User: A tyrosine flanked by glycine and leucine marks a loop on the bacterial S23 ribosomal protein, the target of this antibody Fv.

The target sequence is: MEKRHQKLDVWRDAMTLVEVIYRLTAAFPSDEKFGLTAQLRRAAVSVPSNIAEGAARTSRTEYVRFLSIARGSLAEIDTQIEIARRLGYLPSDRDIDETVQKVFARLNALIKRLSSPPQES

The starting design is: VH: QVQLQQSGPRLVRPSQTLSLTCAISGDSITSSGRYWSWIRQSPSRGLEWLGRTFYFGRWKNDYAVSVKSRITVNPDTSRNQFTLQLNSVTPEDTALYYCAREGSGRTGLFGAFAYWGQGTLVTVSS VL: QSALTQPASVSGSPGQSITISCTGTSSKVDGGLFDSWYQQHPDKAPKVLLYEVSKRPSGVSSRFSGSKSGNTASLTISGLQAEDQADYHCSSVADDSGAVFGGGTKLTVL

In silico complex, binder last:
């Protein structure tokens, strides 16, 4: 039986993002091991971790709080990918960003849904 | 047009240092975004990347794990060339050695070795 | 001792299409960003045919095409010609940074 967060499309896409970031950063110059490589990998791991932690909470307010932390880590990844491009470690190919944008869209939709008041009917 | 011209000895005795030079024309070794690599080829191992030097604000190197303890790749900016030094060679280091330029996000041809030297067959034997 | 696996040889007749595979142990999710293909005639340096899976440098014939499915990249040569008889190498990046090459595939044109 799958855990609650494992049924979420956003968590599955975030796990794919982690794999993508680890592969991209493996090709960075070796002197980035404790610099940009480490920073990108840490931010990437934070995304699915915070989604899972939020999903384990019973409070909607706490769930949204952890999803907001996950979204902040996505913004950090987005910026750090742009830094890598400007340094020449990655091509200007926009296909690299597709996974990040997919996770952003799913997080924003989930946060919006959870932040809306319940309807009385 | 970028051209790479290799030079260096073709016979090296075991335990000595193998030294090769790659002269660059049509490009500058200090231009950012170029990776200057050495690759060797043998019947038993095929093509084997050895290492690179490159200038991204300062000179940097990456070396293959298999040779990291024995290899040095150095630029010579005054002559627009780069060198391979491989220490403590054995007959297993007998190979056809190539220099090559690898592209980055700044040059296009990302990750591709689009320019190669002519090759130097180096034999390691007594 | 390559991390990339290629068949040792393939053959085809003039005018036919052939495909050479390259299977990596670590390339499941990168989309082939670091994948490239090289042609090598006897006594010549390798010549790049494709990079980033399917991109062709200027001057490379459109008879050479590339694709990727999972951790397997493929080079397809259509309209096979006698001059295509050569060794073909794939390349990618290892997990600990640095380029790796497949063991090479000898193409024989019958």
């Amino acid at each position: 039986m799958e855990k609650r967060h494992q049924k979420l499309d956003v968590w599955r896409d975030a796990m794919t993002l982690v794999e993508v970031i680890y592969r991209l950063t493996a090709a960075f110059p070796s002197d980035e091991k404790f610099g940009l490589t480490a920073q990108l990998r840490r931010a990437a791991v934070s995304v699915p971790s915070n989604i899972a932690e939020g999903a384990a909470r019973t409070s909607r307010t706490e769930y949204v709080r952890f999803l907001s932390i996950a979204r902040g880590s996505l913004a950090e990844i987005d910026t750090q990918i742009e830094i890598a491009r400007r340094l020449g470690y990655l091509p200007s190919d926009r296909d690299i960003d597709e996974t990040v944008q997919k996770v952003f869209a799913r997080l924003n939709a989930l946060i919006k849904r959870l932040s809306s008041p319940p309807q009385e009917s | 047009q970028v051209q790479l011209q290799q030079s260096g000895p073709r016979l090296v005795r075991p335990s000595q240092t193998l030294s090769l030079t790659c002269a660059i024309s049509g490009d500058s070794i200090t231009s950012s975004g170029r990776y200057w690599s050495w690759i060797r080829q043998s019947p038993s191992r095929g093509l084997e990347w050895l290492g690179r030097t490159f200038y991204f604000g300062r000179w940097k190197n990456d070396y293959a794990v298999s040779v990291k303890s024995r290899i040095t790749v150095n630029p010579d900016t005054s002559r627009n060339q780069f060198t391979l030094q491989l220490n403590s060679v054995t007959p297993e280091d007998t190979a056809l050695y190539y220099c090559a330029r690898e592209g980055s996000g700044r040059t296009g041809l990302f990750g591709a070795f689009a320019y190669w030297g002519q090759g130097t067959l180096v034999t390691v034997s007594s | 001792q390559s991390a990339l696996t290629q068949p040792a040889s393939v053959s085809g007749s003039p005018g036919q299409s052939i495909t050479i595979s390259c299977t990596g142990t670590s390339s499941k999710v990168d989309g082939g960003l670091f994948d490239s293909w090289y042609q090598q005639h006897p006594d010549k340096a390798p010549k790049v045919l494709l990079y980033e899976v399917s991109k062709r440098p200027s001057g490379v014939s459109s008879r050479f095409s590339g694709s990727k499915s999972g951790n397997t990249a493929s080079l397809t040569i259509s309209g096979l010609q006698a001059e295509d008889q050569a060794d073909y190498h794939c390349s990618s990046v290892a997990d600990d940074s640095g380029a790796v090459f497949g063991g090479g595939t000898k193409l024989t044109v019958l």

How should I read the comparisons?

Reply: All structures and outcomes here are computed, so they describe the quality of a predicted interface and rest on no experiment. That tyrosine is target Y89. Antibody residues carry HC or LC for the heavy or light chain, numbered sequentially along each. Each variant is compared with the template, the best design so far.

User: What happens with HC F to G at position 54, together with LC K to D at position 28?

Reply: The pair is predicted to bind better and becomes the template. HC F54, in CDR-H2, rests against target P29, a contact glycine gives up. Meanwhile HC K60 and HC D62 settle against that proline, and HC K60 gains a salt bridge to target E32. LC position 28, in CDR-L1, has no lasting contact before or after. Removing the ring may let its neighbours approach, but neither mutation can be credited alone.

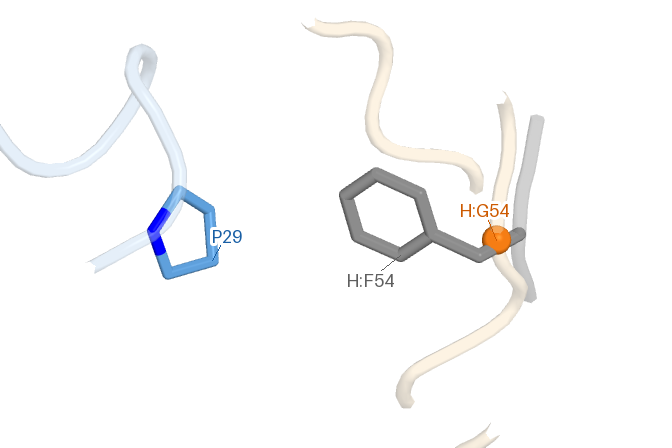
HC F to G at position 54 beside target P29, with the old side chain gray, the new one orange and target residues blue. These views use one predicted model apiece and draw its polar contacts as dashes; the discussion ignores those that don't recur across predictions.

User: What about HC F to S at position 110, in CDR-H3?

Reply: It ranks far worse. HC F110 lies across target Y89, L90 and P91, and with serine the antibody has no reliable placement. A small polar side chain probably cannot cover this hydrophobic patch.

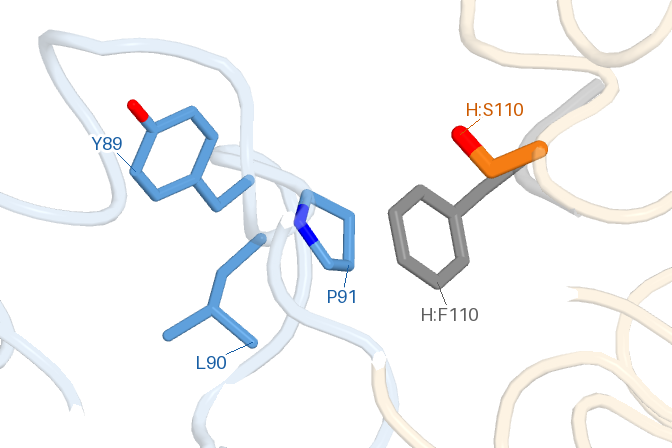
HC F to S at position 110, overlaid on the template's pose, with target Y89, L90 and P91.

User: And HC F to R at position 110?

Reply: Arginine also comes out far behind in the prediction. The complex is too uncertain to show what replaces the ring's contacts. Size alone seems insufficient, since a flexible, charged side chain is a poor match for a nonpolar surface.

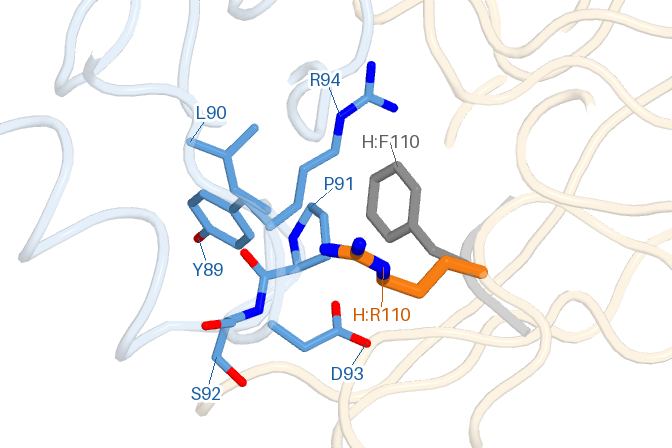
HC F to R at position 110, overlaid on the template's pose, with target Y89 through R94.

User: How does LC K to Y at position 55 fare?

Reply: This mutation is expected to reduce affinity sharply. LC K55, in CDR-L2, only grazes target D93, yet tyrosine leaves no dependable pose. Losing a positive charge near the aspartate may matter, though so light a contact hardly explains the size of the drop.

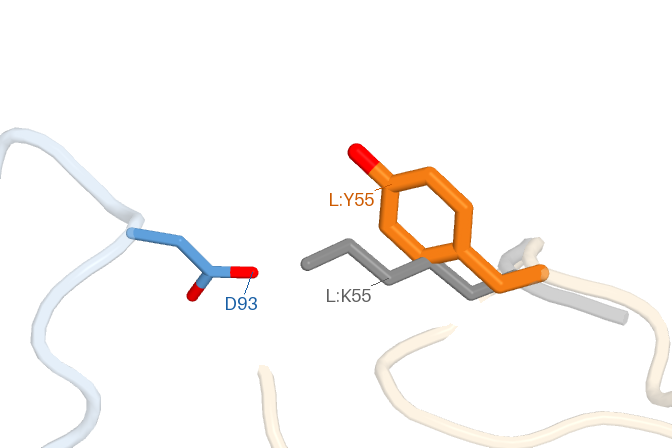
LC K to Y at position 55, overlaid on the template's pose, with target D93.

User: What does HC G to I at position 105 do?

Reply: The variant is predicted to bind far worse. HC G105, in CDR-H3, forms a backbone-to-backbone hydrogen bond with target G88, whereas the isoleucine variant cannot be placed with confidence. Such a close approach of main chains probably leaves no room for a branched side chain.

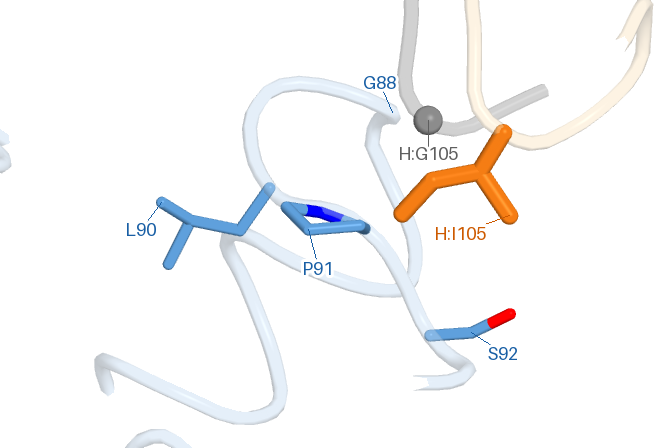
HC G to I at position 105, overlaid on the template's pose, with target G88, L90, P91 and S92.

User: And HC G to K at position 105?

Reply: Lysine ranks far worse too. No trustworthy pose remains to show the bond to target G88. Flexibility does not rescue the position, which suggests a need for glycine's small size or its unusual backbone freedom.

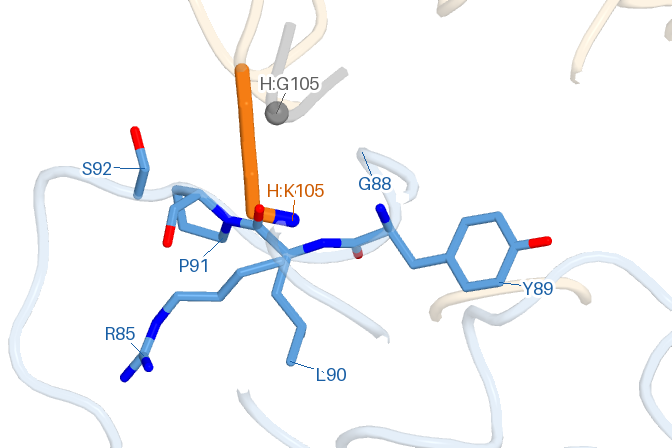
HC G to K at position 105, overlaid on the template's pose, with target R85 and G88 through S92.

User: What about LC K to H at position 55?

Reply: It falls far behind in the prediction. The faint contact with target D93 gives way to an uncertain complex. Histidine is mostly neutral and, like tyrosine, has a ring, so either lost charge or altered shape could be responsible.

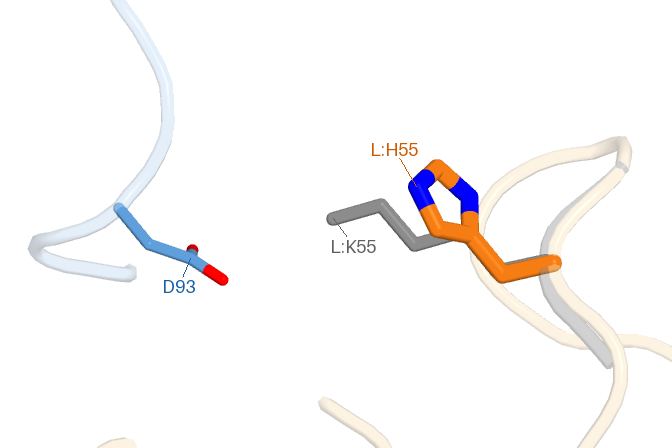
LC K to H at position 55, overlaid on the template's pose, with target D93.

User: How about LC L to R at position 33, in CDR-L1?

Reply: A large reduction in affinity is expected. In the template, LC L33 sits against target P91, while arginine yields no credible arrangement. It may both spoil the nonpolar contact and bring positive charge too near target R23 and R94.

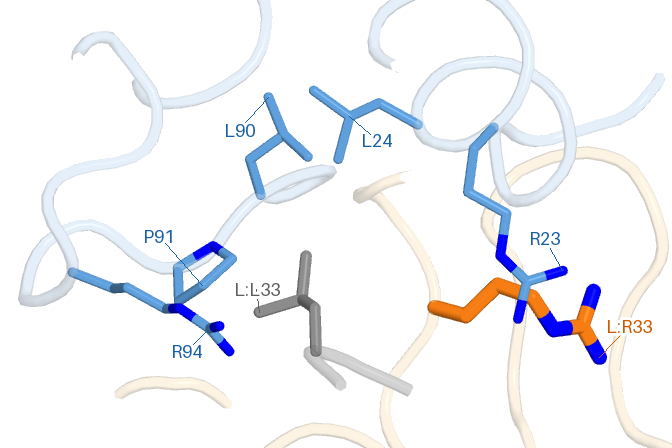
LC L to R at position 33, overlaid on the template's pose, with target R23, L24, L90, P91 and R94.

User: What follows from HC F to L at position 56, in CDR-H2?

Reply: That variant ranks far worse. HC F56 only brushes target L87, G88 and Y89, but with leucine the binding mode is unresolved. The ring's reach may matter, although these slight contacts do not account for so large an effect.

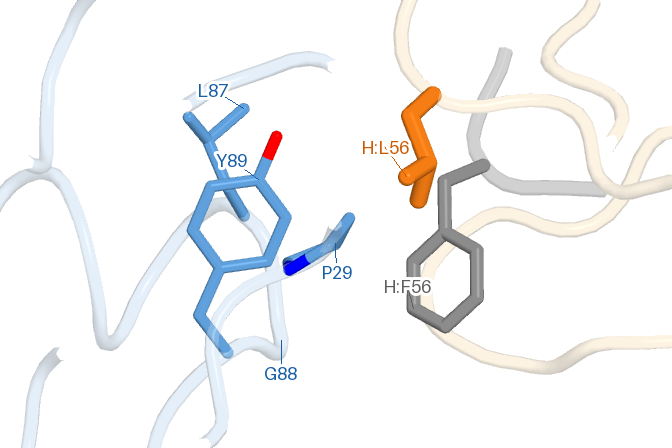
HC F to L at position 56, with target P29, L87, G88 and Y89.

User: And LC D to G at position 30, in CDR-L1?

Reply: Glycine comes out ahead in the prediction and joins the template. LC D30 lies against target R23 and forms a salt bridge with it, while glycine has no stable contact. Elsewhere, HC F110 gains target A27, LC F34 gains target P91, and LC L33 shifts from target P91 to L24. The salt bridge from HC K60 to target E32 disappears, as does a hydrogen bond from LC S92 to target R23. A more pliable loop may allow nonpolar packing that outweighs these polar losses.

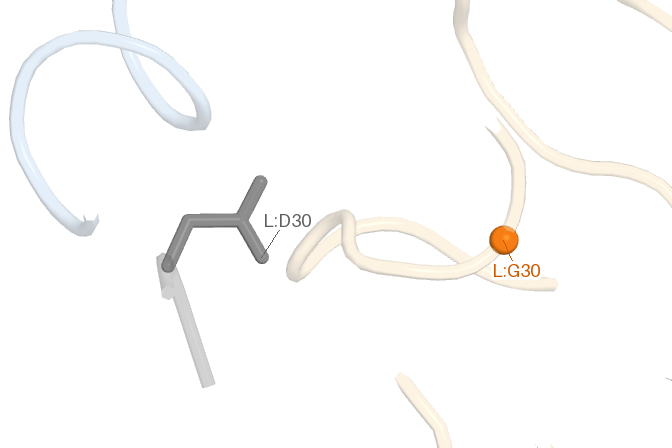
LC D to G at position 30, with the earlier binder overlaid on the variant's pose.

User: What does LC E to F at position 52 do?

Reply: It is predicted to bind worse. LC E52, in CDR-L2, touches target P91 and sits near the like-charged target D93. Phenylalanine removes that repulsion and contacts both residues, so the contacts alone do not explain the result. Perhaps this charged edge of the site suits a polar side chain.

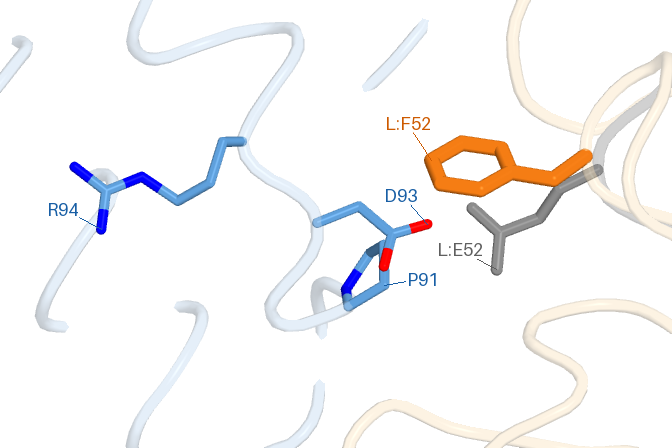
LC E to F at position 52, with target P91, D93 and R94.

User: How does HC R to E at position 106 compare?

Reply: The charge reversal is expected to reduce affinity. HC R106, in CDR-H3, hydrogen bonds to the backbone of target R86 and L87 and leans on target L87 and G88. Glutamate keeps none of this, probably because it is shorter and cannot donate hydrogen bonds to the carbonyls at the helix end.

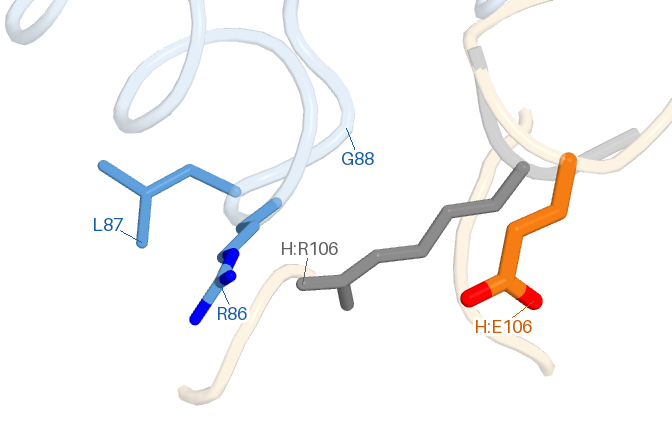
HC R to E at position 106, with target R86, L87 and G88.

User: What about HC F to P at position 110?

Reply: Proline ranks far worse. HC F110 now covers target A27 as well as Y89, L90 and P91, and the variant has no convincing pose. Like serine and arginine, proline lacks the broad aromatic face that seems needed here, and it may also distort CDR-H3.

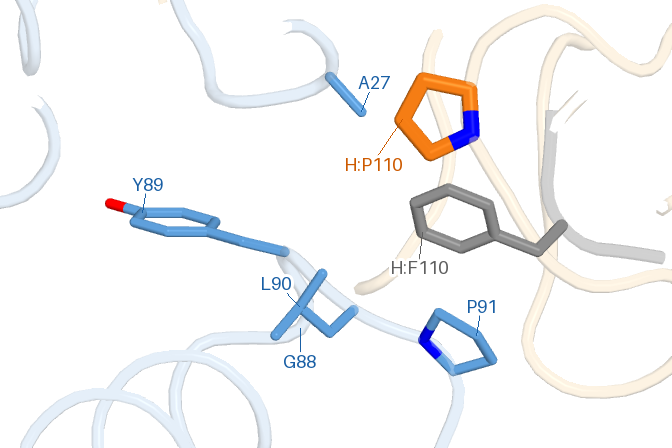
HC F to P at position 110, overlaid on the template's pose, with target A27 and G88 through P91.

User: And HC Y to W at position 35, in CDR-H1?

Reply: This mutation is expected to enhance affinity and is carried into the template. Tyrosine scarcely reaches target P29, whereas tryptophan packs against it, and framework residue LC N71 gains a hydrogen bond to target R23. Aromatic faces pair well with proline, and the larger ring plausibly closes a gap.

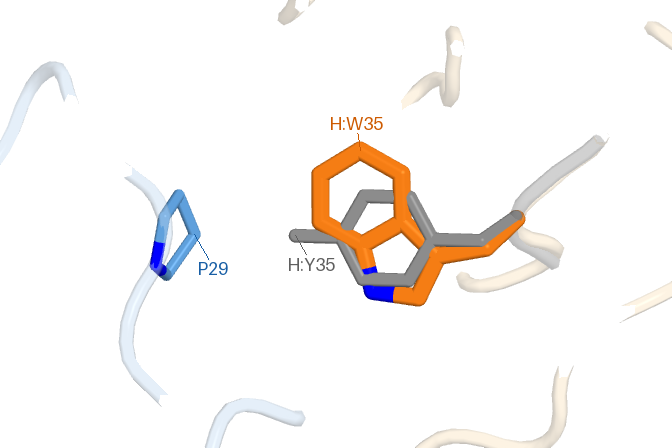
HC Y to W at position 35, with target P29.

User: What happens with HC G to Y at position 105, plus LC G to H at position 31?

Reply: Together they come out far behind in the prediction. The template's backbone hydrogen bonds join HC G105 to target G88 and LC G31, in CDR-L1, to target R23. The variant cannot be positioned reliably. The other replacements of HC G105 suggest tyrosine could be enough to cause this, but the two effects are not separated.

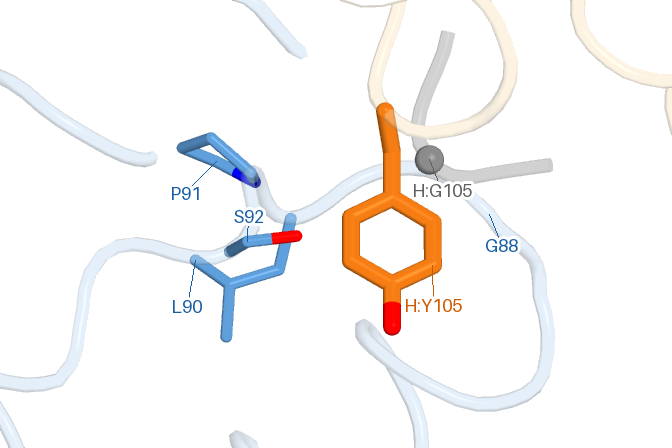
HC G to Y at position 105, with target G88, L90, P91 and S92.

User: How about HC F to M at position 56?

Reply: Methionine is predicted to bind worse. In this template HC F56 rests on target G88 and Y89. Methionine keeps only the tyrosine contact, and the backbone hydrogen bond between HC N61 and target S30 is lost. Taken with leucine, this suggests that a flat ring fits better than an aliphatic chain.

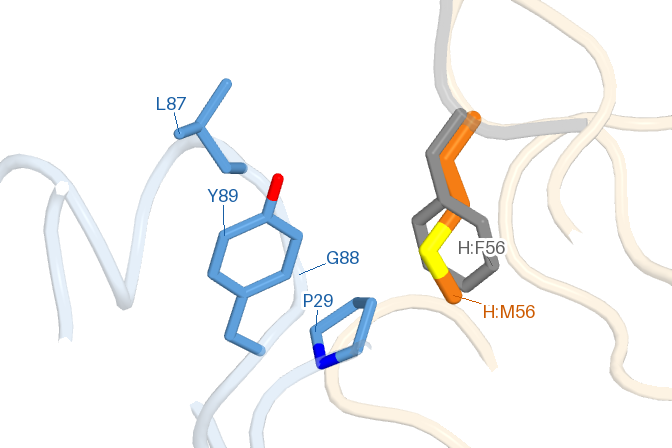
HC F to M at position 56, with target P29, L87, G88 and Y89.

User: What does LC F to W at position 34 do?

Reply: It ranks about the same, so the template keeps phenylalanine. LC F34, in CDR-L1, contacts target L24, A27 and P91. Tryptophan retains these, reaches target L90 and hydrogen bonds to the backbone of target R23, while LC D96 gains packing against target K33. Either ring seems to fit, and the added contacts bring no clear predicted benefit.

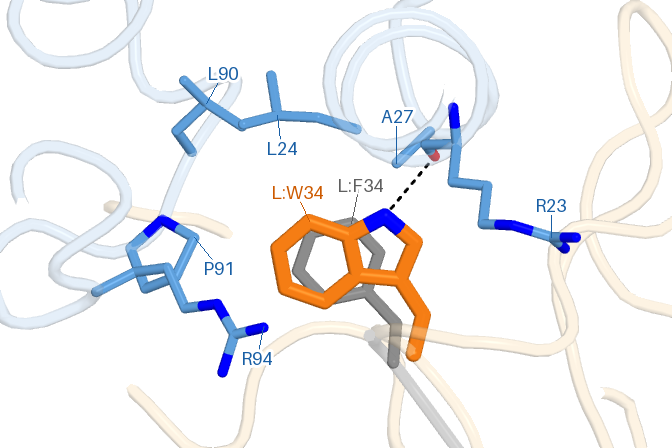
LC F to W at position 34, with target R23, L24, A27, L90, P91 and R94.

User: Which design ranks best overall?

Reply: It combines HC F to G at position 54, HC Y to W at position 35, LC K to D at position 28 and LC D to G at position 30. It is predicted to bind far better than the start, with a confidently modelled interface.

Its sequence is: VH: QVQLQQSGPRLVRPSQTLSLTCAISGDSITSSGRWWSWIRQSPSRGLEWLGRTGYFGRWKNDYAVSVKSRITVNPDTSRNQFTLQLNSVTPEDTALYYCAREGSGRTGLFGAFAYWGQGTLVTVSS VL: QSALTQPASVSGSPGQSITISCTGTSSDVGGGLFDSWYQQHPDKAPKVLLYEVSKRPSGVSSRFSGSKSGNTASLTISGLQAEDQADYHCSSVADDSGAVFGGGTKLTVL

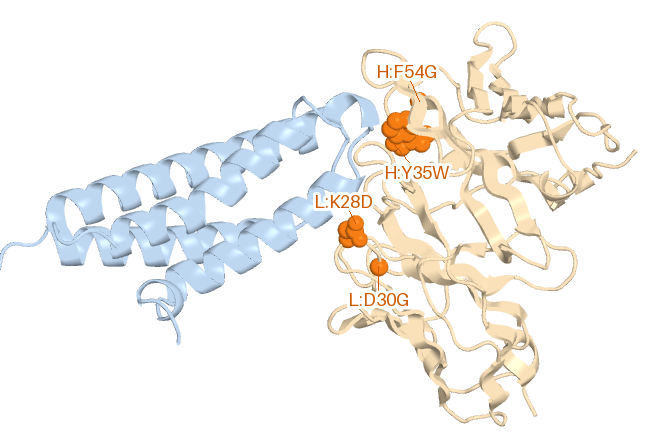
The whole final complex, with the target pale blue, the binder pale orange and side chains that differ from the start as orange spheres.

User: What does this target want from a binder?

Reply: The predictions favor aromatic cover for its nonpolar surface: HC F110 over target A27 and Y89 through P91, HC F56 against target G88 and Y89, and HC W35 on target P29. LC position 34 takes phenylalanine or tryptophan, beside a nonpolar LC L33. They also favor glycine at HC position 105 to meet the backbone of target G88, and a long hydrogen bond donor, HC R106, at the neighbouring helix end.

Around that core, the modelled charges pair up: HC R58 and HC K60 with target D31, LC K55 with target D93, and LC E52 with target R94. Salt bridges are not always worth keeping, however, as glycine ranks above aspartate at LC position 30.

The predictions argue against removing the rings at HC positions 56 and 110, adding bulk at HC position 105, reversing the charge of HC R106, placing arginine at LC position 33, or trading the charged LC E52 and LC K55 for rings.